Substitutions in an antibody Fv against a Sporosarcina VOC family protein

The target, a VOC family protein from Sporosarcina: MLFEKIDTVFIPVRNLDSALHFYVDVLGGTPGWKDDNGVYQAVTFGDTSVTLCTNQHEHEQQTNRSLFSLYTASIVEAQAYLTSHGTDVSNIMEDGAKYLIAQDPDGNRIEVCSY

The starting Fv, numbered sequentially along each chain: VH: DVQLQESGPSLVKPSQTLSLTCSVTGDPITNGAWSWIRKFPGNRLEYMGYVITTGNTRYNPSLKSRISITRDTSKNQYYLDLNSVTTEDTATYYCANNLGEYWGQGTLVTVSA VL: DIVLTQSPATLSVTPGNSVSLSCRASQSEDVVLHWYQQKSHESPRLLIKFTKYLDSGIPSRFSGSGSGTDFTLSINSVETEDFGMYFCQQVNQNSVTFGGGTKLEIK

Predicted complex (target, then binder):
Amino acid sequence: MLFEKIDTVFIPVRNLDSALHFYVDVLGGTPGWKDDNGVYQAVTFGDTSVTLCTNQHEHEQQTNRSLFSLYTASIVEAQAYLTSHGTDVSNIMEDGAKYLIAQDPDGNRIEVCSY
Amino acid sequence: DVQLQESGPSLVKPSQTLSLTCSVTGDPITNGAWSWIRKFPGNRLEYMGYVITTGNTRYNPSLKSRISITRDTSKNQYYLDLNSVTTEDTATYYCANNLGEYWGQGTLVTVSA
Amino acid sequence: DIVLTQSPATLSVTPGNSVSLSCRASQSEDVVLHWYQQKSHESPRLLIKFTKYLDSGIPSRFSGSGSGTDFTLSINSVETEDFGMYFCQQVNQNSVTFGGGTKLEIK
Repeated sequence: MLFEKIDTVFIPVRNLDSALHFYVDVLGGTPGWKDDNGVYQAVTFGDTSVTLCTNQHEHEQQTNRSLFSLYTASIVEAQAYLTSHGTDVSNIMEDGAKYLIAQDPDGNRIEVCSY
Repeated sequence: DVQLQESGPSLVKPSQTLSLTCSVTGDPITNGAWSWIRKFPGNRLEYMGYVITTGNTRYNPSLKSRISITRDTSKNQYYLDLNSVTTEDTATYYCANNLGEYWGQGTLVTVSA
Repeated sequence: DIVLTQSPATLSVTPGNSVSLSCRASQSEDVVLHWYQQKSHESPRLLIKFTKYLDSGIPSRFSGSGSGTDFTLSINSVETEDFGMYFCQQVNQNSVTFGGGTKLEIK
């Protein structure tokens, strides 16, 4: 197969420190590689990673679509956890699976789902 | 270690605005959520509201018309304003992080003519 | 609005005995609870978060359990330092509410 896997999802952020607090301390991701100039920082979730990047924020338009989705075994616990950590989260919705929409510190939309 | 300290008046007249400050050390208030809780005579706790990393707020619906929570990230402080107070607003006011791990010592505010 | 009903309102116990404190939610949707202790003239202290997880530094004689609408804080072998008020708290996207409390006192 020519395209073997999704390598990463790039996430535009204003401030790496604030973003790392969210993706590492709140979501539980593991910091990975980073570049020498402080523009890129990878954060790993299981076998896949996202890459925080600072060089695109001024030109990004916010969208109403989620950048990626995180799986959780308990959507109710995830919602309470995120709310308690200051994350802006939606009601739990259901369309086949249960899901909610969370926002990172820069307003990037992330789905959290359970099935 | 994170520490929180409430400050403000201990006596407020009815119809006035109750204004309190929470000073936070040991963690930036841009991390996480920061809340106000009050304890009435008779040991009843009421969650008043919180401010999150983006500056957005969430308020207890029973207080929504009267409450404002704001912050000053340069001073690492966040604030409570409760408008149009009555004697029923007499309580000990606490600031805390929203997870409830760290609490201020509490400040008694009496609303009396 | 979710109402949390704590029972009993007062629980008298001899140190060394074990007790269970009840918190019941008014709605059947899944609820996640936190438990707090408050002694006289002190601020509340988080004991149990997310129904069952001990907060850092809390003695292992405390435990939390429950699901649905029925939740329990258990204290195995109550010590004299455990007397005081105990509150449950629920958090969801619409509200944060506390129970009315249970006073744990020496028998």

Every structure and outcome here is a computer prediction, and none was measured at the bench.

Step 1 combined VH G32H with VL V32G. VH G32 grazed target H85 and G86, while VL V32 rested against target V76 and A80. The variant scored far below the starting design, which remained the current lead. It could not be placed reliably on the target. Histidine may have crowded a tight spot, or glycine may have given up useful hydrophobic contact.

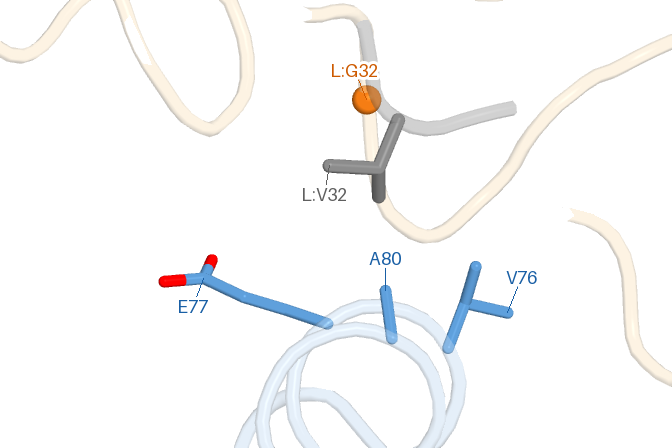
VL V32G overlaid on the earlier pose near target V76, E77 and A80, with the old side chain gray, the new one orange and target residues blue. Only one of the repeated predictions is pictured each time, with dashes for its possible hydrogen bonds; the text goes by what most predictions agree on, which may be fewer bonds.

Step 2 was VH N98L, in CDR-H3, where the asparagine lay against target S84. The variant was predicted to bind much more tightly and became the current lead. Leucine touched both T83 and S84. Elsewhere, VH L99 reached target S84, VL Q93 reached S90, and VL N94 formed a hydrogen bond with N91. Burying an amide without a hydrogen-bond partner is costly, so a nonpolar side chain probably sat more comfortably against this helix.

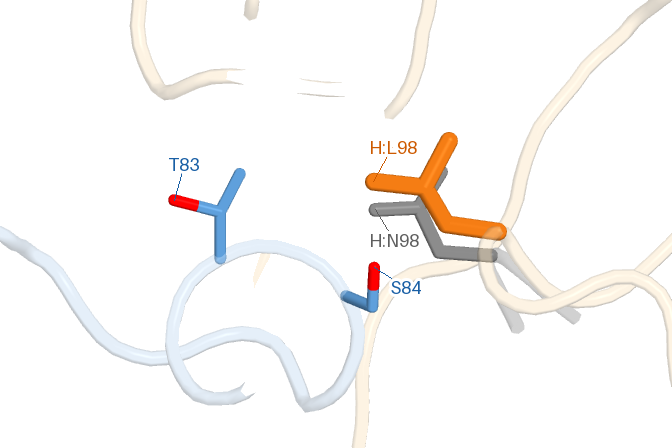
VH N98L beside target T83 and S84.

Step 3 tried VL D30E, at a CDR-L1 residue touching target V76. It scored level with the current lead and was not kept. Glutamate still touched V76, although VH I52 lost its contact with target D88. Valine offers a carboxylate no partner, so extra reach probably had little to gain.

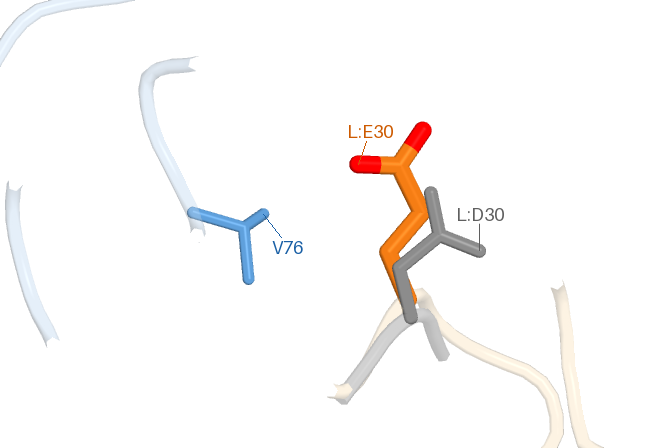
VL D30E beside target V76.

Step 4 paired VH I52N and VH T53S in CDR-H2. I52 lay against target G86 and D88, and T53 touched G86 and hydrogen-bonded to its backbone. The pair was predicted to strengthen binding, and both substitutions entered the current lead. N52 kept the G86 contact and hydrogen-bonded to D88, as VH T54 and N56 now did too. S53 retained threonine's contacts and added a backbone-to-backbone bond with G86. Hydrogen-bond donors likely suited the aspartate better than isoleucine had, though neither substitution was tested alone.

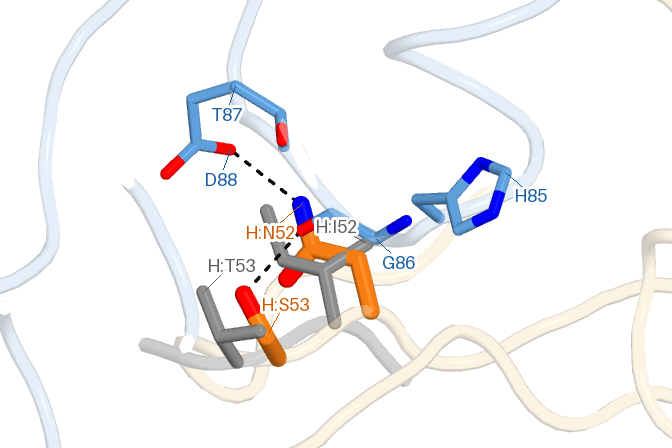
VH I52N and T53S beside target H85, G86, T87 and D88.

Step 5 made VH G32P, replacing the CDR-H1 glycine that brushed target H85 and G86. By the model, this variant was far less likely to bind, and it was dropped. Proline made no lasting contact, VH N31 left target H21, and VH S53 lost both bonds to G86. New contacts with target G86 and S84 did not compensate. The site probably needed glycine's small size or backbone freedom, and proline has neither.

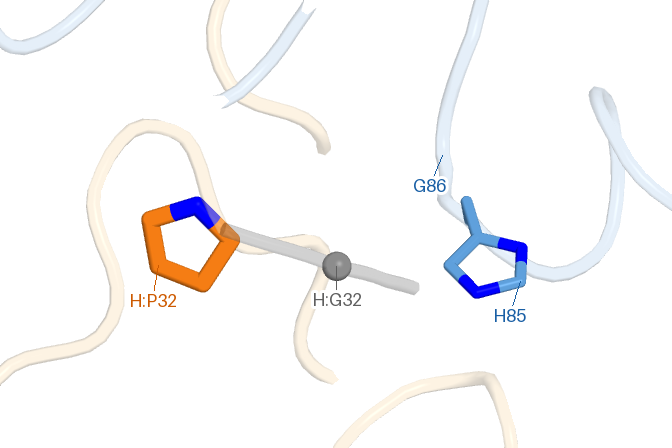
VH G32P near target H85 and G86.

Step 6 combined VH L98I with VL F50H. L98 touched target T83 and S84, and F50, in CDR-L2, covered target E77, A80 and Y81. Predicted binding was much weaker, so the current lead stood. The pose shifted, leaving I98 against H85, H50 against only Y81, and VH S53 without its bonds to G86. Isoleucine's branch near the backbone or the smaller, more polar histidine ring could each have unsettled the fit on the helix.

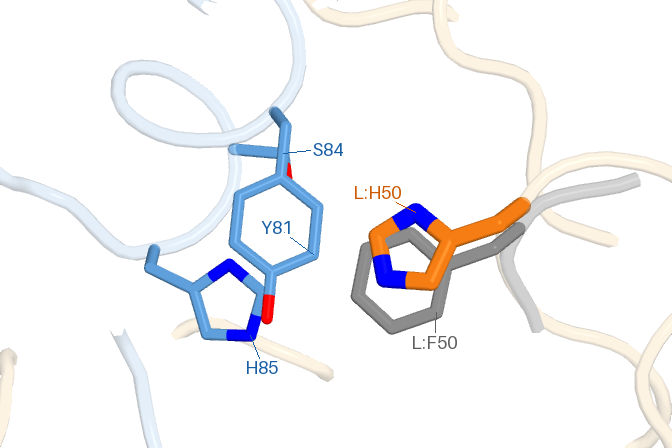
VL F50H near target Y81, S84 and H85, with the earlier binder overlaid on the new pose.

Step 7 introduced VH A33Y and VL H34Y. A33 sat just within reach of target T83 through G86, and H34 skimmed target S84. The pair scored far below the current lead and was discarded. No trustworthy pose emerged. Light contact need not mean spare room, and one or both tyrosines were probably too large.

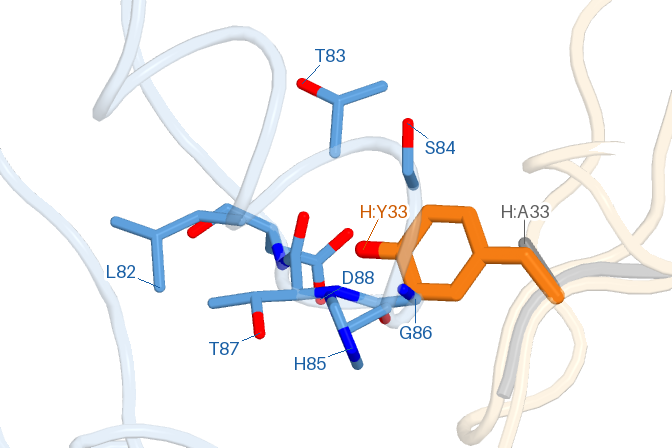
VH A33Y overlaid on the earlier pose, near target T83, S84, H85 and G86.

Step 8 brought in VH N31R and VL Y53K. N31 touched target H21, while Y53 only grazed target E77. The variant was predicted to bind more tightly and took over as the current lead. R31 kept the H21 contact, K53 formed a salt bridge with E77, and VH G32 gained a backbone-to-backbone hydrogen bond with target H85. Pairing opposite charges is an appealing explanation, but the arginine may have contributed as well.

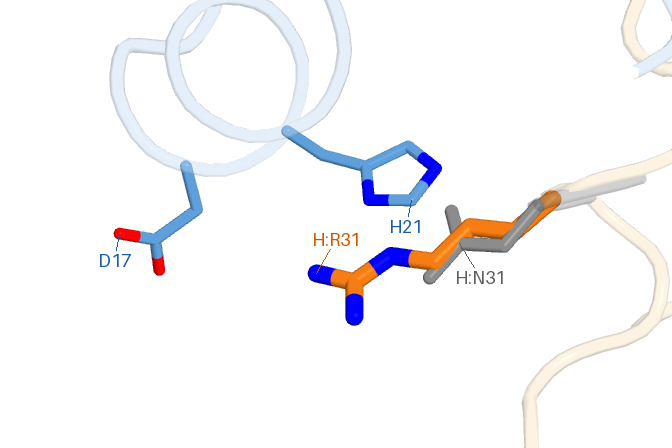
VH N31R near target D17 and H21.

Step 9 tested VH L99A with VL K52S. L99 leaned on target S84, and K52 had no regular partner on the target. Predicted binding was essentially unchanged, and neither was adopted. A99 only brushed S84 and H85, and S52 stayed clear. The bond from VH G32 to target H85 disappeared, as did contacts from VL F50 to A80 and VL V91 to T83. Apparently the full leucine side chain was dispensable here.

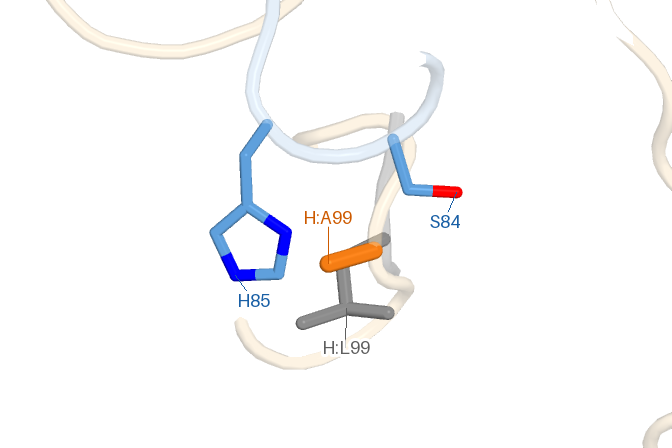
VH L99A near target S84 and H85.

Step 10 joined VH A33L to VH N52K. A33 lightly touched target T83 through G86, while N52 contacted G86 and hydrogen-bonded to D88. The combination was predicted to weaken binding greatly and was set aside. L33 pressed against H85 and G86, and K52 made a salt bridge with D88. However, VH G32 and S53 lost their backbone-to-backbone bonds, and VH R31 left target H21. The added bulk may have pushed the backbones apart, at a cost the salt bridge could not repay.

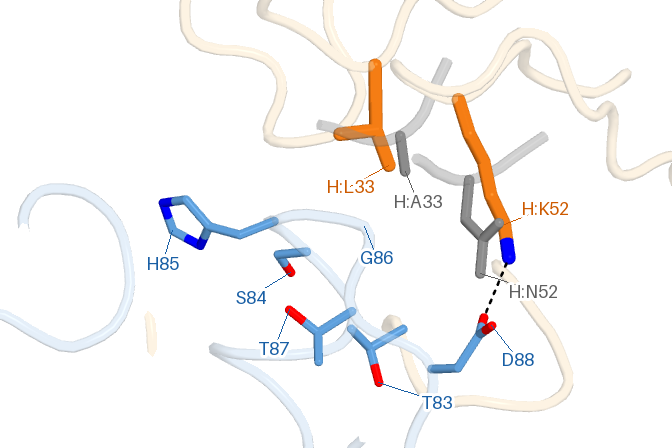
VH A33L and N52K beside target T83 through D88.

Step 11 was VH P28L, at a CDR-H1 position with no consistent target contact. The variant scored about the same as the current lead, which stayed in place. Leucine found no partner either, suggesting that this position lay outside the interface.

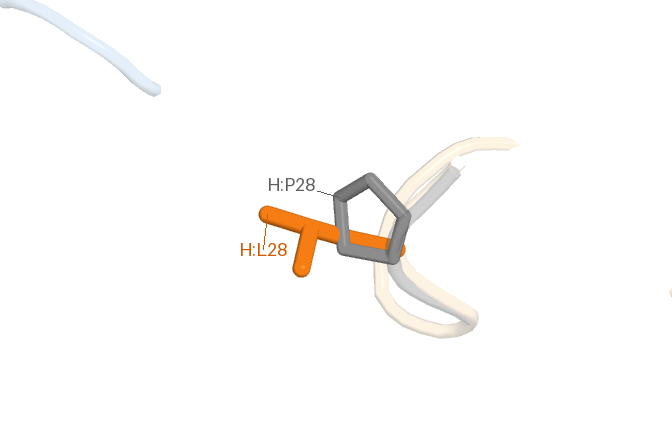
VH P28L, with no target residue near enough to draw.

Step 12 combined VH G32F and VL F50L. G32 bonded through its backbone to target H85, and F50 lay across target E77, A80 and Y81. The model rated the variant far less likely to bind, and it was not retained. L50 kept all three contacts, but F32 held none, and VH S53 lost its hold on target G86 despite new hydrogen bonds elsewhere. The resemblance to G32P pointed toward the loss of glycine, without clearing F50L.

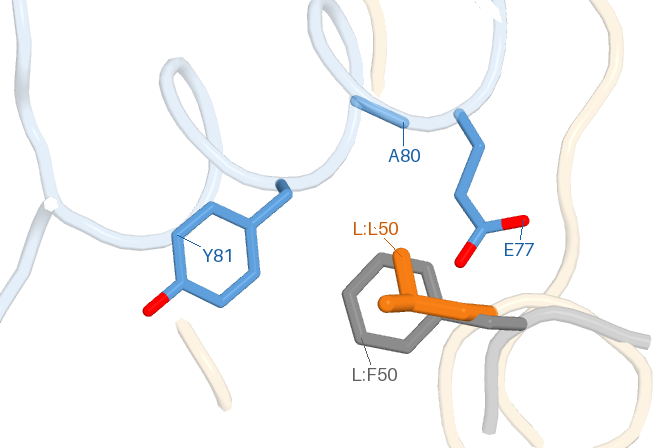
VL F50L beside target E77, A80 and Y81.

Step 13 made VH N52T, changing the asparagine that touched target G86 and hydrogen-bonded to D88. This was predicted to weaken binding, so asparagine stayed. Threonine still bonded to D88 but no longer touched G86, and VL V91 lost target T83. Asparagine's shape probably let it serve both G86 and D88 at once.

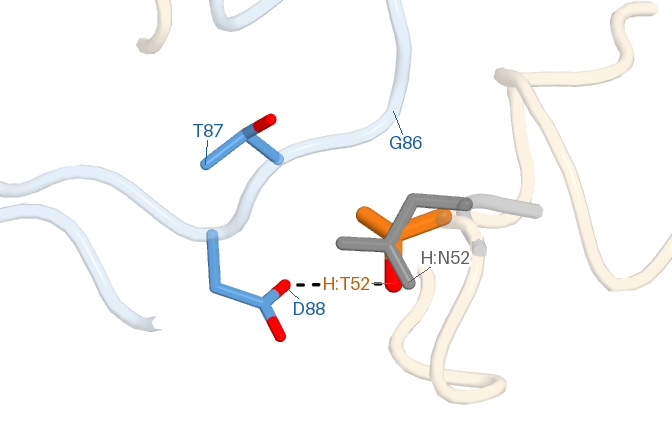
VH N52T beside target G86, T87 and D88.

Step 14 paired VH T54S with VL K52S. T54 hydrogen-bonded to target D88, while K52 stood clear of the target. The prediction hardly moved, and the current lead was kept. S54 preserved the bond and S52 again found no partner. The hydroxyl at VH 54 seemed to matter more than the methyl group.

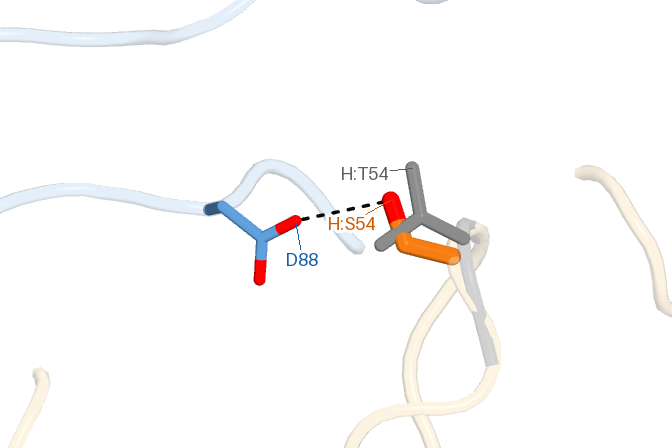
VH T54S beside target D88.

Step 15 tried VL V91L, in CDR-L3, where valine touched target T83. It scored on a par with the current lead and was not carried forward. Leucine reached A80 as well as T83, while VH L99 lost target S84. The gain and loss may have cancelled.

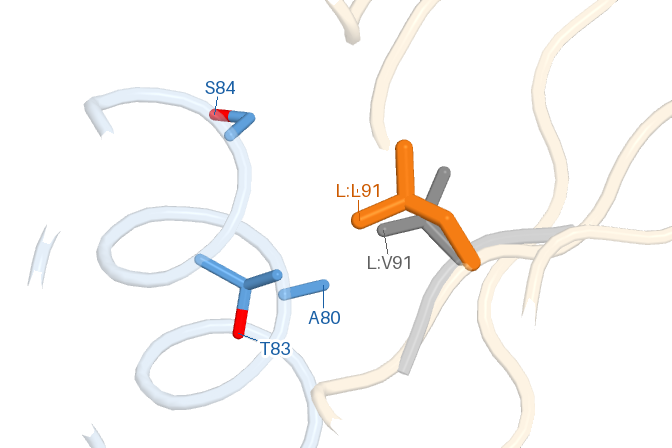
VL V91L near target A80, T83 and S84.

Step 16 combined VH L98I with VL Q93L. L98 touched target S84, and Q93 spanned target Q79, V89, S90 and N91, hydrogen-bonding to N91. The variant was predicted to bind more weakly and was dropped. I98 still met S84, but L93 kept only S90 and N91, without the bond. VH L99 and VL V91 also lost contacts with the target helix. Removing glutamine's amide was a plausible cause, though L98I had now appeared in two lower-scoring pairs.

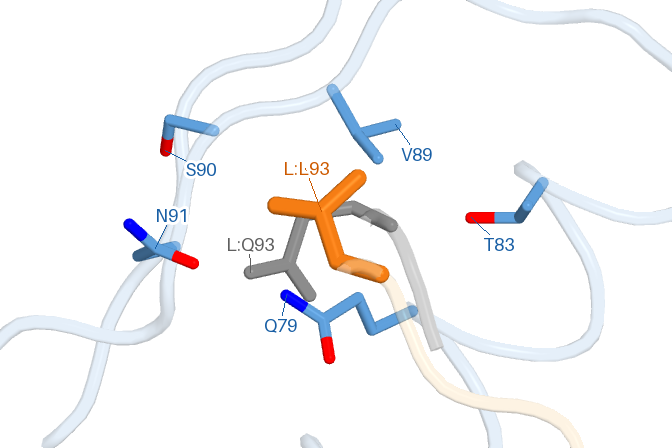
VL Q93L near target Q79, V89, S90 and N91.

Step 17 introduced VH T54I and VL F50Y. T54 hydrogen-bonded to target D88, and F50 rested on target E77, A80 and Y81. The pair scored below the current lead and was left behind. Y50 kept those contacts, I54 touched D88 without bonding, and VH G32 lost its bond to target H85. Depriving the aspartate of a donor probably hurt, although tyrosine's added hydroxyl could also have played a part.

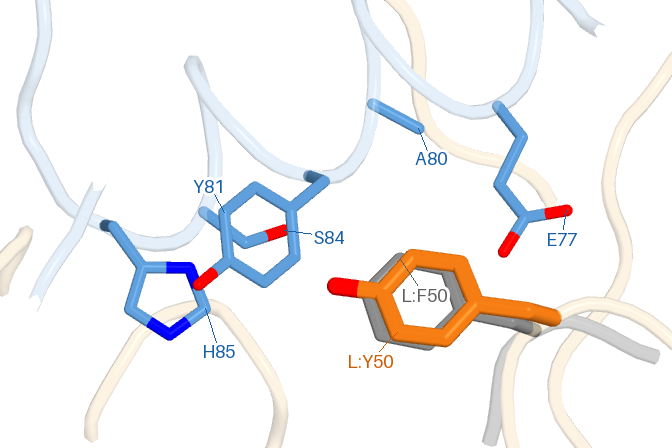
VL F50Y near target E77, A80 and Y81.

Step 18 made VH G32A and VH L99V. G32 shared a backbone hydrogen bond with target H85, and L99 touched target S84. By the model, the variant was less likely to bind, and the current lead held. A32 only grazed H85 and G86, without the bond, while V99 touched S84 and H85 and the VH R31 backbone bonded to target H21. Since position 99 had tolerated alanine, even a methyl group at 32 may have been too much, though valine's effect was not isolated.

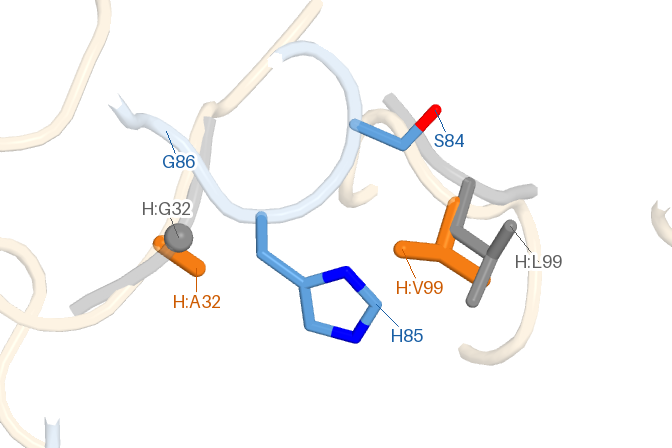
VH G32A and L99V near target S84, H85 and G86.

The best design overall came from step 8 and carried VH N31R, I52N, T53S and N98L with VL Y53K. It scored far above the start, and its interface was predicted with confidence.

Its sequence: VH: DVQLQESGPSLVKPSQTLSLTCSVTGDPITRGAWSWIRKFPGNRLEYMGYVNSTGNTRYNPSLKSRISITRDTSKNQYYLDLNSVTTEDTATYYCANLLGEYWGQGTLVTVSA VL: DIVLTQSPATLSVTPGNSVSLSCRASQSEDVVLHWYQQKSHESPRLLIKFTKKLDSGIPSRFSGSGSGTDFTLSINSVETEDFGMYFCQQVNQNSVTFGGGTKLEIK

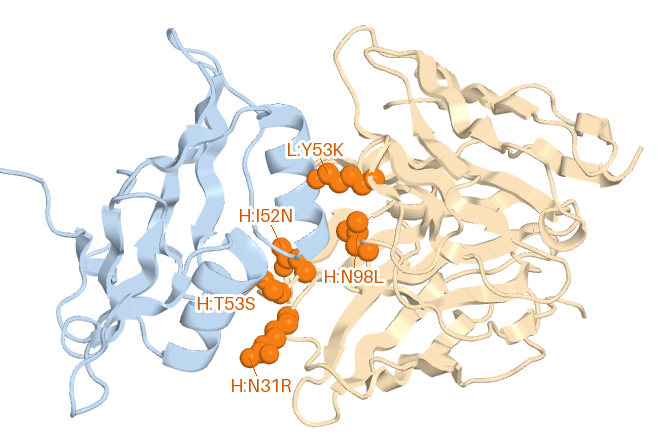
The whole final complex, with the target pale blue, the binder pale orange and side chains that differ from the start as orange spheres.

The predictions favored a binder that covered the target's helix from V76 to H85 with largely nonpolar side chains. Leucine at VH 98, against S84, gave the clearest single gain. VL V32 covered V76 and A80, VL F50 covered A80 and Y81, and VL V91 met T83, where leucine served equally well. Lysine at VL 53 paired with target E77, and arginine at VH 31 lay against target H21, though their benefit was seen only together.

Along the target's following loop, the predictions favored hydrogen bonds: serine at VH 53 for the G86 backbone, asparagine at VH 52 and 56 and a small hydroxyl residue at VH 54 for D88, and the amides of VL Q93 and N94 for N91. Close approach to target H85 and G86 appeared to require glycine at VH 32 and a small residue at VH 33.

The predictions argued most strongly against replacing that glycine. On the less direct evidence of paired substitutions, they also disfavored bulk at VH 33, isoleucine at VH 98, changes to VL F50, and nonpolar replacements for the partners of target D88 and N91. Changes at VH 28, VL 30 and VL 52 made little difference.